A binder for this site on the BON domain protein from Planctomycetaceae must deal with two kinds of chemistry at once. A helix presents aromatic and aliphatic side chains among polar ones, while the neighboring strand and loops expose backbone groups that need new hydrogen-bond partners if they are taken out of water. All structures and changes in binding described here are computed, and none has been checked by experiment.

Target sequence: MQKLQEPTLPNDFINRRIESSIHQIGYPQLKTIRCESNGSTLILRGELPSYYQMQLALKIAVKEPWIDQIDNHIRIVPNNLDQHPVY

Starting design, a 90-residue minibinder: SISKLIKKLEELLKILEKFIPAMPNETAEDLREVLEDFIEELKELKKKDDEEAESKAKKLVNTLKQIIEQILEDNPDAKKKFEKEMKEED

Computed backbone of the complex, before any changes:
Amino acid sequence: MQKLQEPTLPNDFINRRIESSIHQIGYPQLKTIRCESNGSTLILRGELPSYYQMQLALKIAVKEPWIDQIDNHIRIVPNNLDQHPVY
Amino acid sequence: SISKLIKKLEELLKILEKFIPAMPNETAEDLREVLEDFIEELKELKKKDDEEAESKAKKLVNTLKQIIEQILEDNPDAKKKFEKEMKEED
């Protein structure tokens, strides 16, 4: 961290950028999505309530020119609107 | 080509409509919206029709394949019906 004057191959930077773009789409559950790299493969993980939201996240990843393959590990946990245990 | 990918997806949509009744209504709506959005995205890429557009189109199709596979895994009744139809098609 101390001497980042040279460009390094920034997989973590790309992953955080993709995460940020996904989180800004506007659905709250998209903020559970995390990205990690395995070579030029981007792995997405998290839990979403719909396949529509899943495709929104994956389409963000498709736009990154540094990623050759996308490996979807997102799980669908249906949102029955009542995730709040109490009131 | 991107045009061939679009035609294959449109045919896939027709085939998948046979299996939509075997899944929950919300899942069926998601699948239809996902397919329609992917087809529209491919049509936009077709307008550019360069190597970059072809590369993105291939990534989109692979991504869509993963979504469909997960939908079938999450809906065993639809998967079973799909697999039975695939055997009879041969």

The binder lays its second helix against the target's helix, and its third reaches both that helix and the adjacent strand and loops. Each trial mutates the baseline, meaning the best design so far, and is compared with it. Mutations always refer to the binder.

Trial 1 combines Glu33Gln in helix 2 with Ile71Ala in helix 3. The glutamate only grazes target Tyr52, and the isoleucine rests against target Tyr51. The pair is favored by the calculation and becomes the baseline. Binder Gln33 now lies against target Tyr52, and Ala71 still touches target Tyr51. Binder Asp30 gains contact with target Ser50 and a hydrogen bond to the backbone of target Tyr52, while binder Val34 meets target Tyr51 and binder Thr27 draws away from it. The smaller alanine may let helix 2 settle closer to the tyrosines, but the effects of the two mutations cannot be separated.

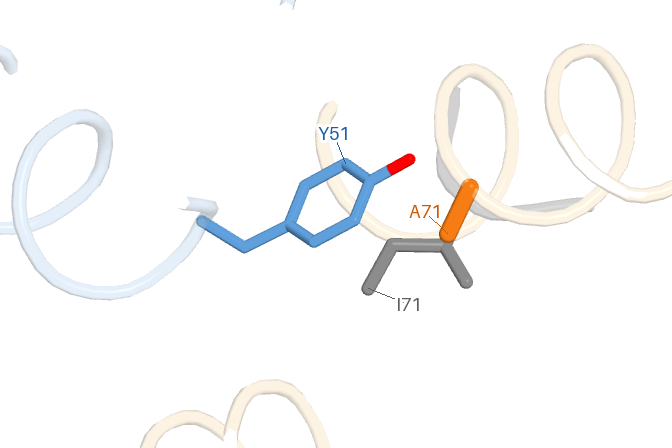
Ile71Ala beside target Tyr51, with the old side chain in gray, the new one in orange and the target in blue. Each close-up shows one of several predicted models, with close polar atoms joined by dashes; the discussion ignores those that don't recur across predictions.

Trial 2 tests Gln66Tyr in helix 3, where the glutamine touches target Asn72 and hydrogen-bonds to the backbone of target Ile70 and Asn72. The variant scores far below the baseline and is dropped. The tyrosine contacts target Leu58 and Ile70 and keeps the bond to the latter, but loses target Asn72. A glutamine amide can donate and accept hydrogen bonds along a strand edge, and the bulky ring probably cannot reproduce that geometry.

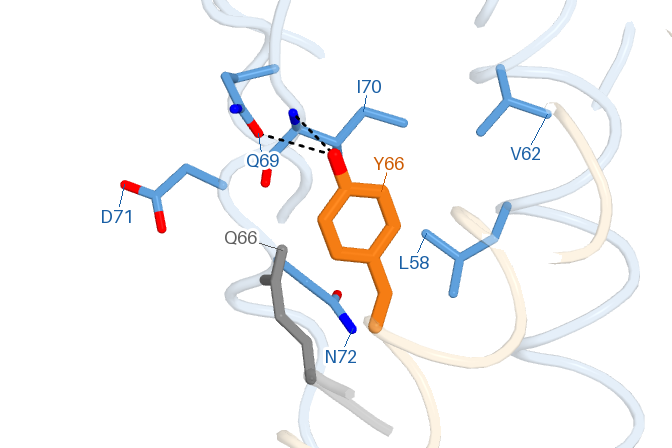
Gln66Tyr with target Leu58, Ile70 and Asn72.

Trial 3 pairs Asp37Leu in helix 2 with Lys59Ile in helix 3. The aspartate hydrogen-bonds to target Gln55, and the lysine to the backbone of target Val62, Glu64 and Ile67. Together the mutations are predicted to destabilize the complex, and neither is kept. The leucine sits against target Tyr52 and Gln55, and the isoleucine against target Ile67, Asp68 and Ile70. Nonpolar contact seems not to repay the lost hydrogen bonds, although either position could be responsible.

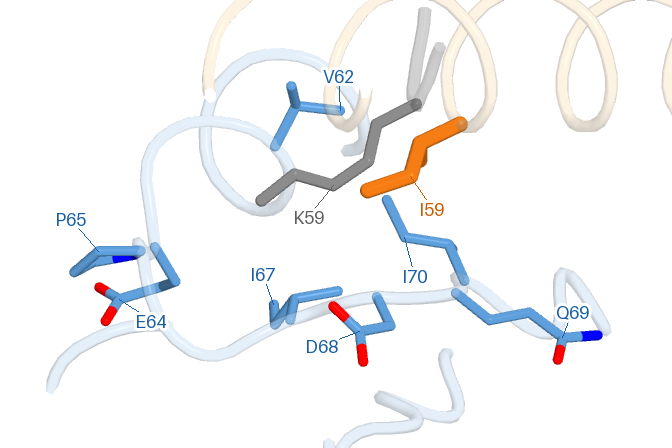
Lys59Ile beside target Val62, Glu64, Ile67, Asp68 and Ile70.

Trial 4 makes Asn75His in the loop after helix 3, where the asparagine only brushes target Tyr51. The change is predicted to be harmless but no help, so the baseline stands. The histidine makes equally little contact, which suggests a peripheral position.

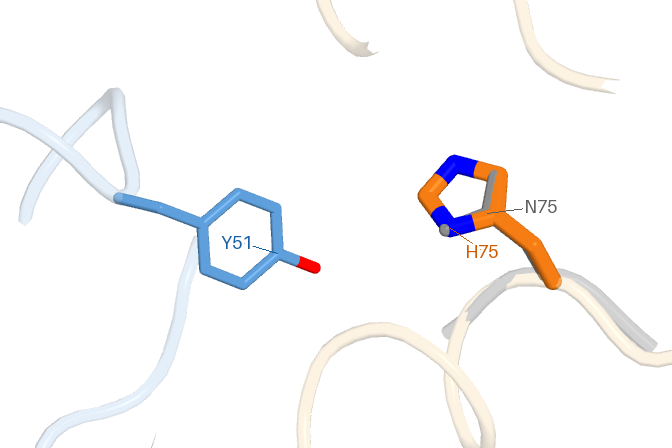
Asn75His near target Tyr51.

Trial 5 introduces Leu31Val in helix 2 and Ala71Ser in helix 3, replacing two residues that touch target Tyr51. This design comes out behind in the prediction and is set aside. Both new residues still meet the tyrosine, and the serine adds a hydrogen bond to it through its own backbone. However, binder Asp74 loses its bond to that tyrosine, and binder Val34 parts from target Tyr52. A shorter, branched residue at 31 or a more polar one at 71 may fit less well around the ring.

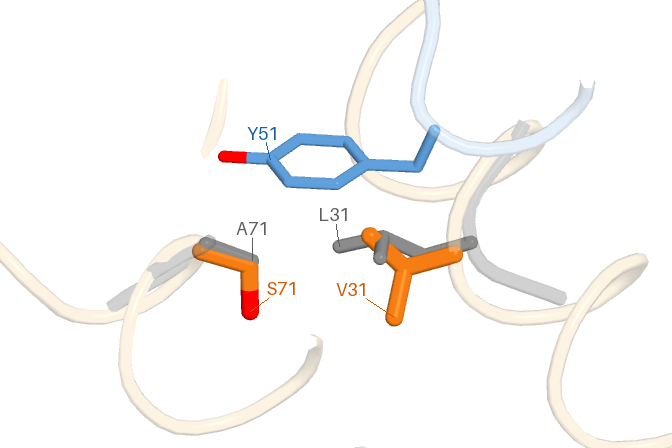
Leu31Val and Ala71Ser around target Tyr51.

Trial 6 joins Asp30Ala in helix 2 to Asn62Val in helix 3. The aspartate touches target Ser50 and Tyr51 and hydrogen-bonds to the backbone of target Tyr51 and Tyr52, while the asparagine bonds to the backbone of target Ile70. The pair is strongly disfavored by the calculation and is discarded. No reliable bound arrangement emerges, so new contacts cannot be assigned. Aspartate is well suited to capping the free backbone NH groups at the start of a helix, and the loss of that likely cap, of the asparagine's bond, or of both may explain the result.

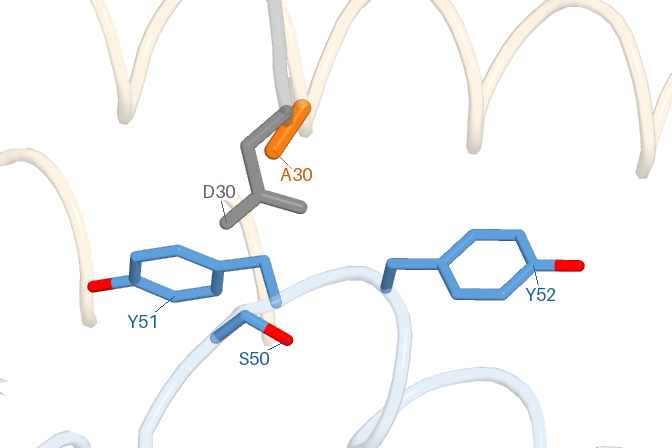
Asp30Ala with target Ser50, Tyr51 and Tyr52.

Trial 7 tests Lys59Met alone, replacing the lysine that bonds to the backbone of target Val62, Glu64 and Ile67. It scores below the baseline, and the lysine stays. The methionine touches target Val62, Ile67, Asp68 and Ile70 but makes none of those bonds, although binder Lys56 picks up the one to target Val62. Methionine resembles lysine in length and flexibility, so the missing feature is probably the ammonium group, which suits the backbone carbonyls exposed where the target's helix ends.

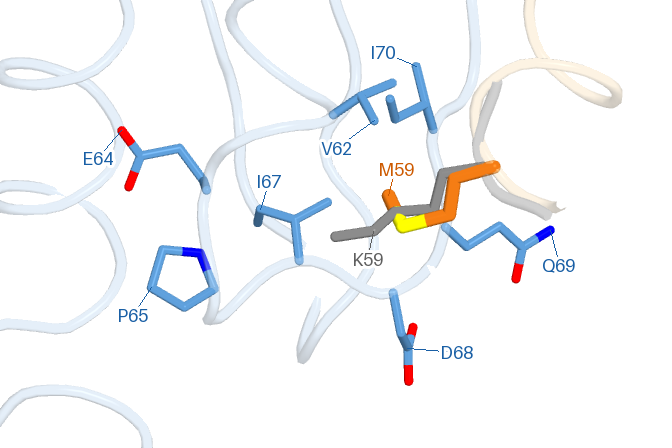
Lys59Met among target Val62, Glu64, Ile67, Asp68 and Ile70.

Trial 8 combines Asp37Thr with Glu88Lys. The aspartate hydrogen-bonds to target Gln55, whereas the glutamate, in helix 4, has no lasting contact with the target. The prediction is about level with the baseline, which is retained. The threonine bonds to target Lys59 instead, and the new lysine stays clear of the interface. One polar contact may simply be standing in for another.

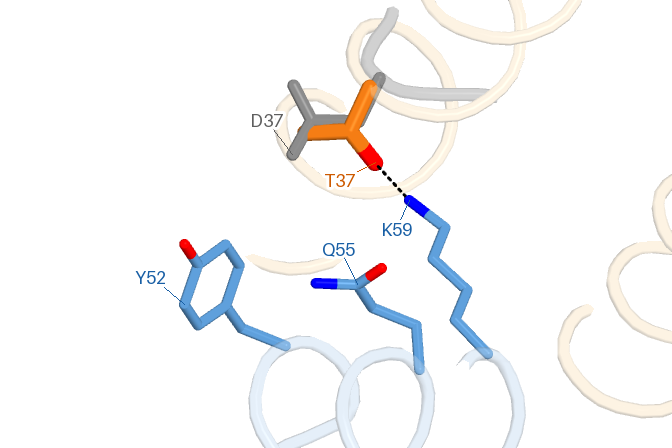
Asp37Thr with target Tyr52, Gln55 and Lys59.

Trial 9 makes Thr27Ile in helix 2, where the threonine scarcely reaches target Tyr51. The mutation is predicted to stabilize the complex and joins Glu33Gln and Ile71Ala in the baseline. The isoleucine presses against the tyrosine, plausibly because a larger hydrocarbon side chain covers an aromatic ring better than threonine does. Binder Ile67 gives up its own contact with that ring. Binder Gln70 also gains hydrogen bonds to the backbone of target Ile74 and Ile76, but these appear in trials 3 and 7 too, so they do not guarantee a gain.

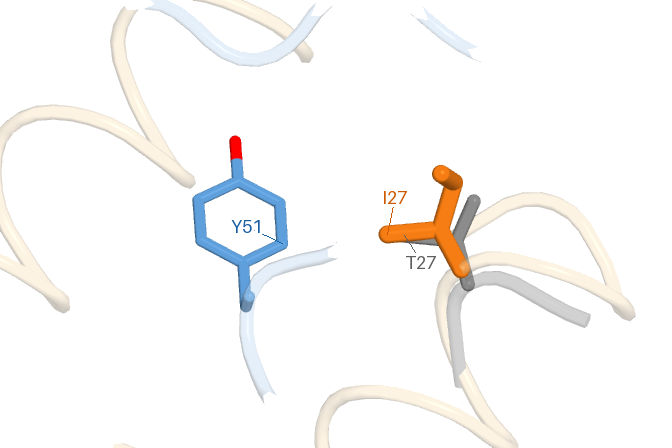
Thr27Ile beside target Tyr51.

Trial 10 applies Lys59Glu, reversing the charge of the side chain that bonds to the backbone of target Val62, Glu64 and Ile67. The variant comes out far behind in the prediction and is rejected. The glutamate touches target Val62 and Ile70 and bonds to the backbone of the latter, while the lysine's bonds and that of binder Asn62 to target Ile70 disappear. A carboxylate cannot donate hydrogen bonds to carbonyl oxygens and tends to repel them, which would explain why it fares worse than the neutral replacements.

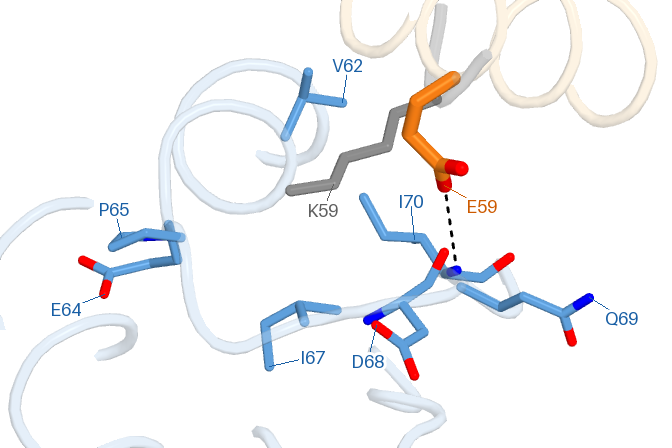
Lys59Glu near target Val62, Glu64, Ile67 and Ile70.

Trial 11 tests Leu60Thr in helix 3, where the leucine leans on target Val62. The mutation is predicted to be harmful and is not kept. The threonine hardly reaches the valine, and farther away binder Ile27, Gln33 and Asp74 lose interactions with the target's Tyr51 and Tyr52. The leucine probably provides a hydrophobic support that also helps to set the binder's angle.

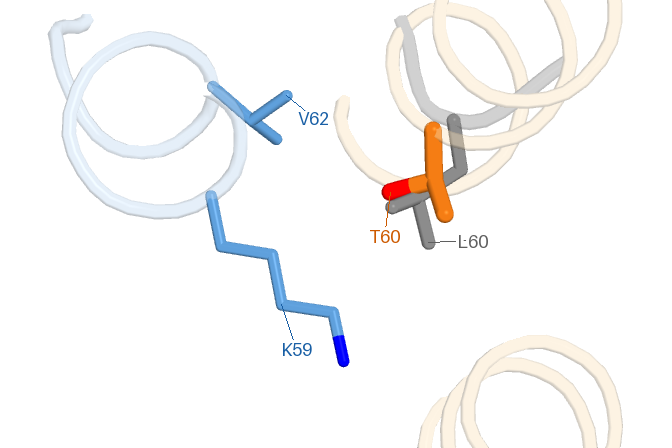
Leu60Thr with target Lys59 and Val62.

Trial 12 pairs Glu41Leu in helix 2 with Ile67Gln in helix 3. The glutamate lies along target Lys59, and the isoleucine against target Gln55 and Leu58. The design scores far below the baseline and is dropped. Its placement on the target is too uncertain for contacts to be read. Burying an amide beside target Leu58 could be costly, as could removing an acid from beside target Lys59, and this trial cannot distinguish the two.

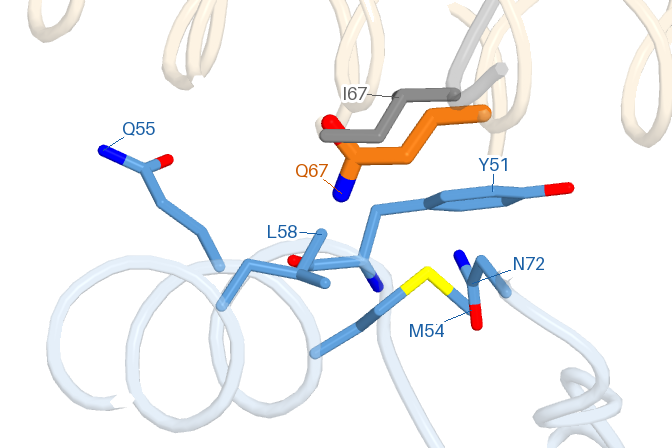
Ile67Gln among target Tyr51, Met54, Gln55, Leu58 and Asn72.

Trial 13 introduces Leu45Ile in helix 2 and Asp50Ala in the following loop, where neither original residue consistently touches the target. The pair is predicted to destabilize the complex greatly, so the baseline stands. The new residues also lie off the interface, yet binder Asp30 loses contact with target Ser50, binder Gln33 with target Tyr52, and binder Asn62 with the backbone of target Ile70. A change in the binder's own fold is possible, but the contacts do not establish a cause.

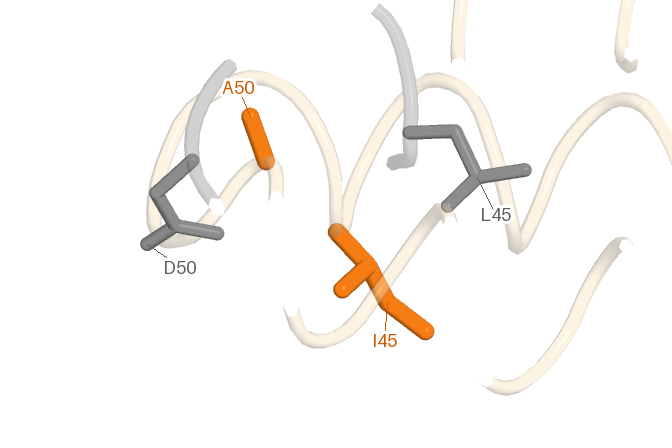
Leu45Ile and Asp50Ala, with no target residue close enough to be drawn.

Trial 14 makes Glu89Met in helix 4, at a residue with no persistent target contact. It is strongly disfavored by the calculation and is discarded. The methionine does not engage the target either, although binder Asn62, Gln70 and Asp74 lose hydrogen bonds to target Ile70, Ile76 and Tyr51, respectively. How so remote a mutation has this effect is unclear.

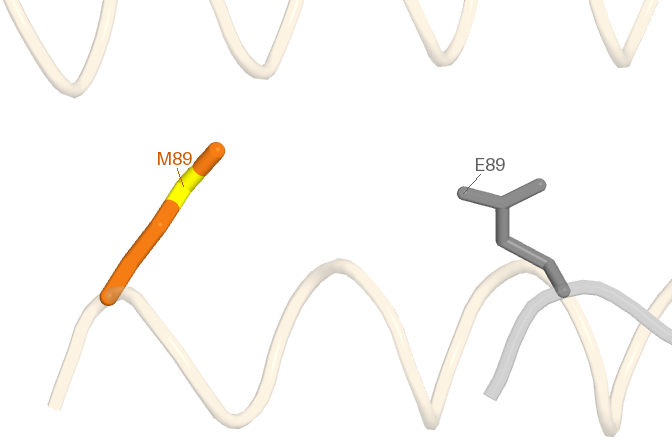
Glu89Met, with the old binder laid onto the new pose and no target residue close enough to be drawn.

Trial 15 combines Ser3Asn in helix 1 with Asp74Asn in helix 3. The serine is away from the interface, while the aspartate hydrogen-bonds to target Tyr51 and forms a salt bridge with target Arg75. The calculation neither favors nor disfavors the pair, and it is not adopted. Binder Asn3 makes no regular contact, and binder Asn74 keeps the hydrogen bond without the salt bridge, suggesting that the charge contributes little.

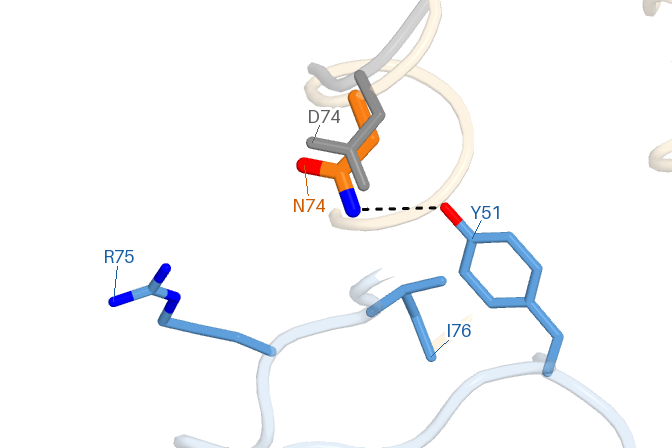
Asp74Asn with target Tyr51, Arg75 and Ile76.

Trial 16 repeats Asn75His on the present baseline, in which the asparagine has no stable contact with the target. The two designs score about the same, and the asparagine remains. The histidine just skims target Tyr51, probably too lightly to matter, and binder Gln70 loses its bond to target Ile76 at no evident cost.

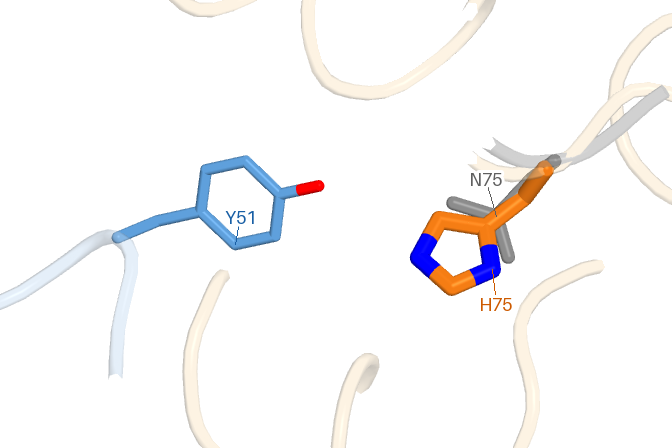
Asn75His alongside target Tyr51.

Trial 17 tests Leu31Ile, replacing a leucine that touches target Tyr51 with its isomer. The mutation is predicted to be very harmful and is not kept. The isoleucine still meets the tyrosine, but the hydrogen bond from binder Asp74 is lost. That bond also vanishes without penalty in trial 8, so it is unlikely to be the whole explanation. Isoleucine, like the valine of trial 5, branches next to the backbone, a shape that may suit this helical position poorly.

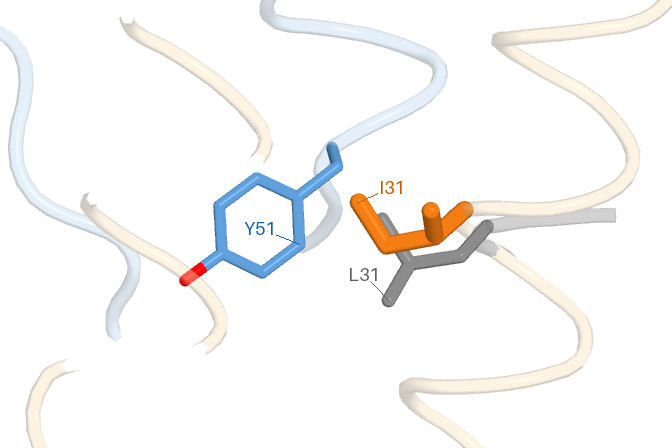
Leu31Ile beside target Tyr51.

The best design overall is that of trial 9, which carries Thr27Ile, Glu33Gln and Ile71Ala. It scores far above the starting design in the prediction, and its interface is modelled with confidence.

Final sequence: SISKLIKKLEELLKILEKFIPAMPNEIAEDLRQVLEDFIEELKELKKKDDEEAESKAKKLVNTLKQIIEQALEDNPDAKKKFEKEMKEED

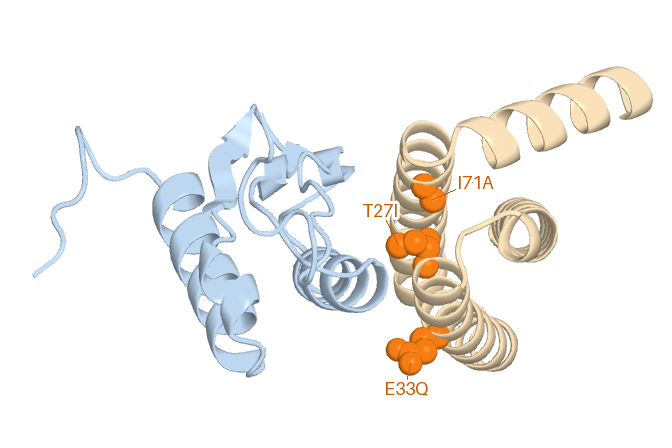
The final complex, with the target in pale blue, the binder in pale orange and the side chains that differ from the start as orange spheres.

The predictions favor a binder that surrounds target Tyr51 with nonpolar side chains of particular shapes: isoleucine at 27, leucine at 31 and valine at 34. Alanine at 71 and glutamine at 33, the latter against target Tyr52, are favored as a pair. Farther along the target's helix, binder Leu60 covers target Val62 and binder Ile67 covers target Leu58.

The predictions also favor polar side chains that satisfy exposed target backbone, most clearly binder Lys59 at the end of the helix and binder Gln66 along the strand. Binder Asp30 and Asn62 appear to serve the same purpose, though they are tested only together, and binder Gln70 extends the pattern. Binder positions 37, 74 and 75 seem more tolerant. The changes to avoid are hydrophobic or acidic residues at 59, a bulky aromatic at 66, branching next to the backbone at 31, a small polar residue at 60 and possibly a polar one at 67. Positions away from the interface should not be assumed free to vary, since mutations there can also carry a large predicted cost.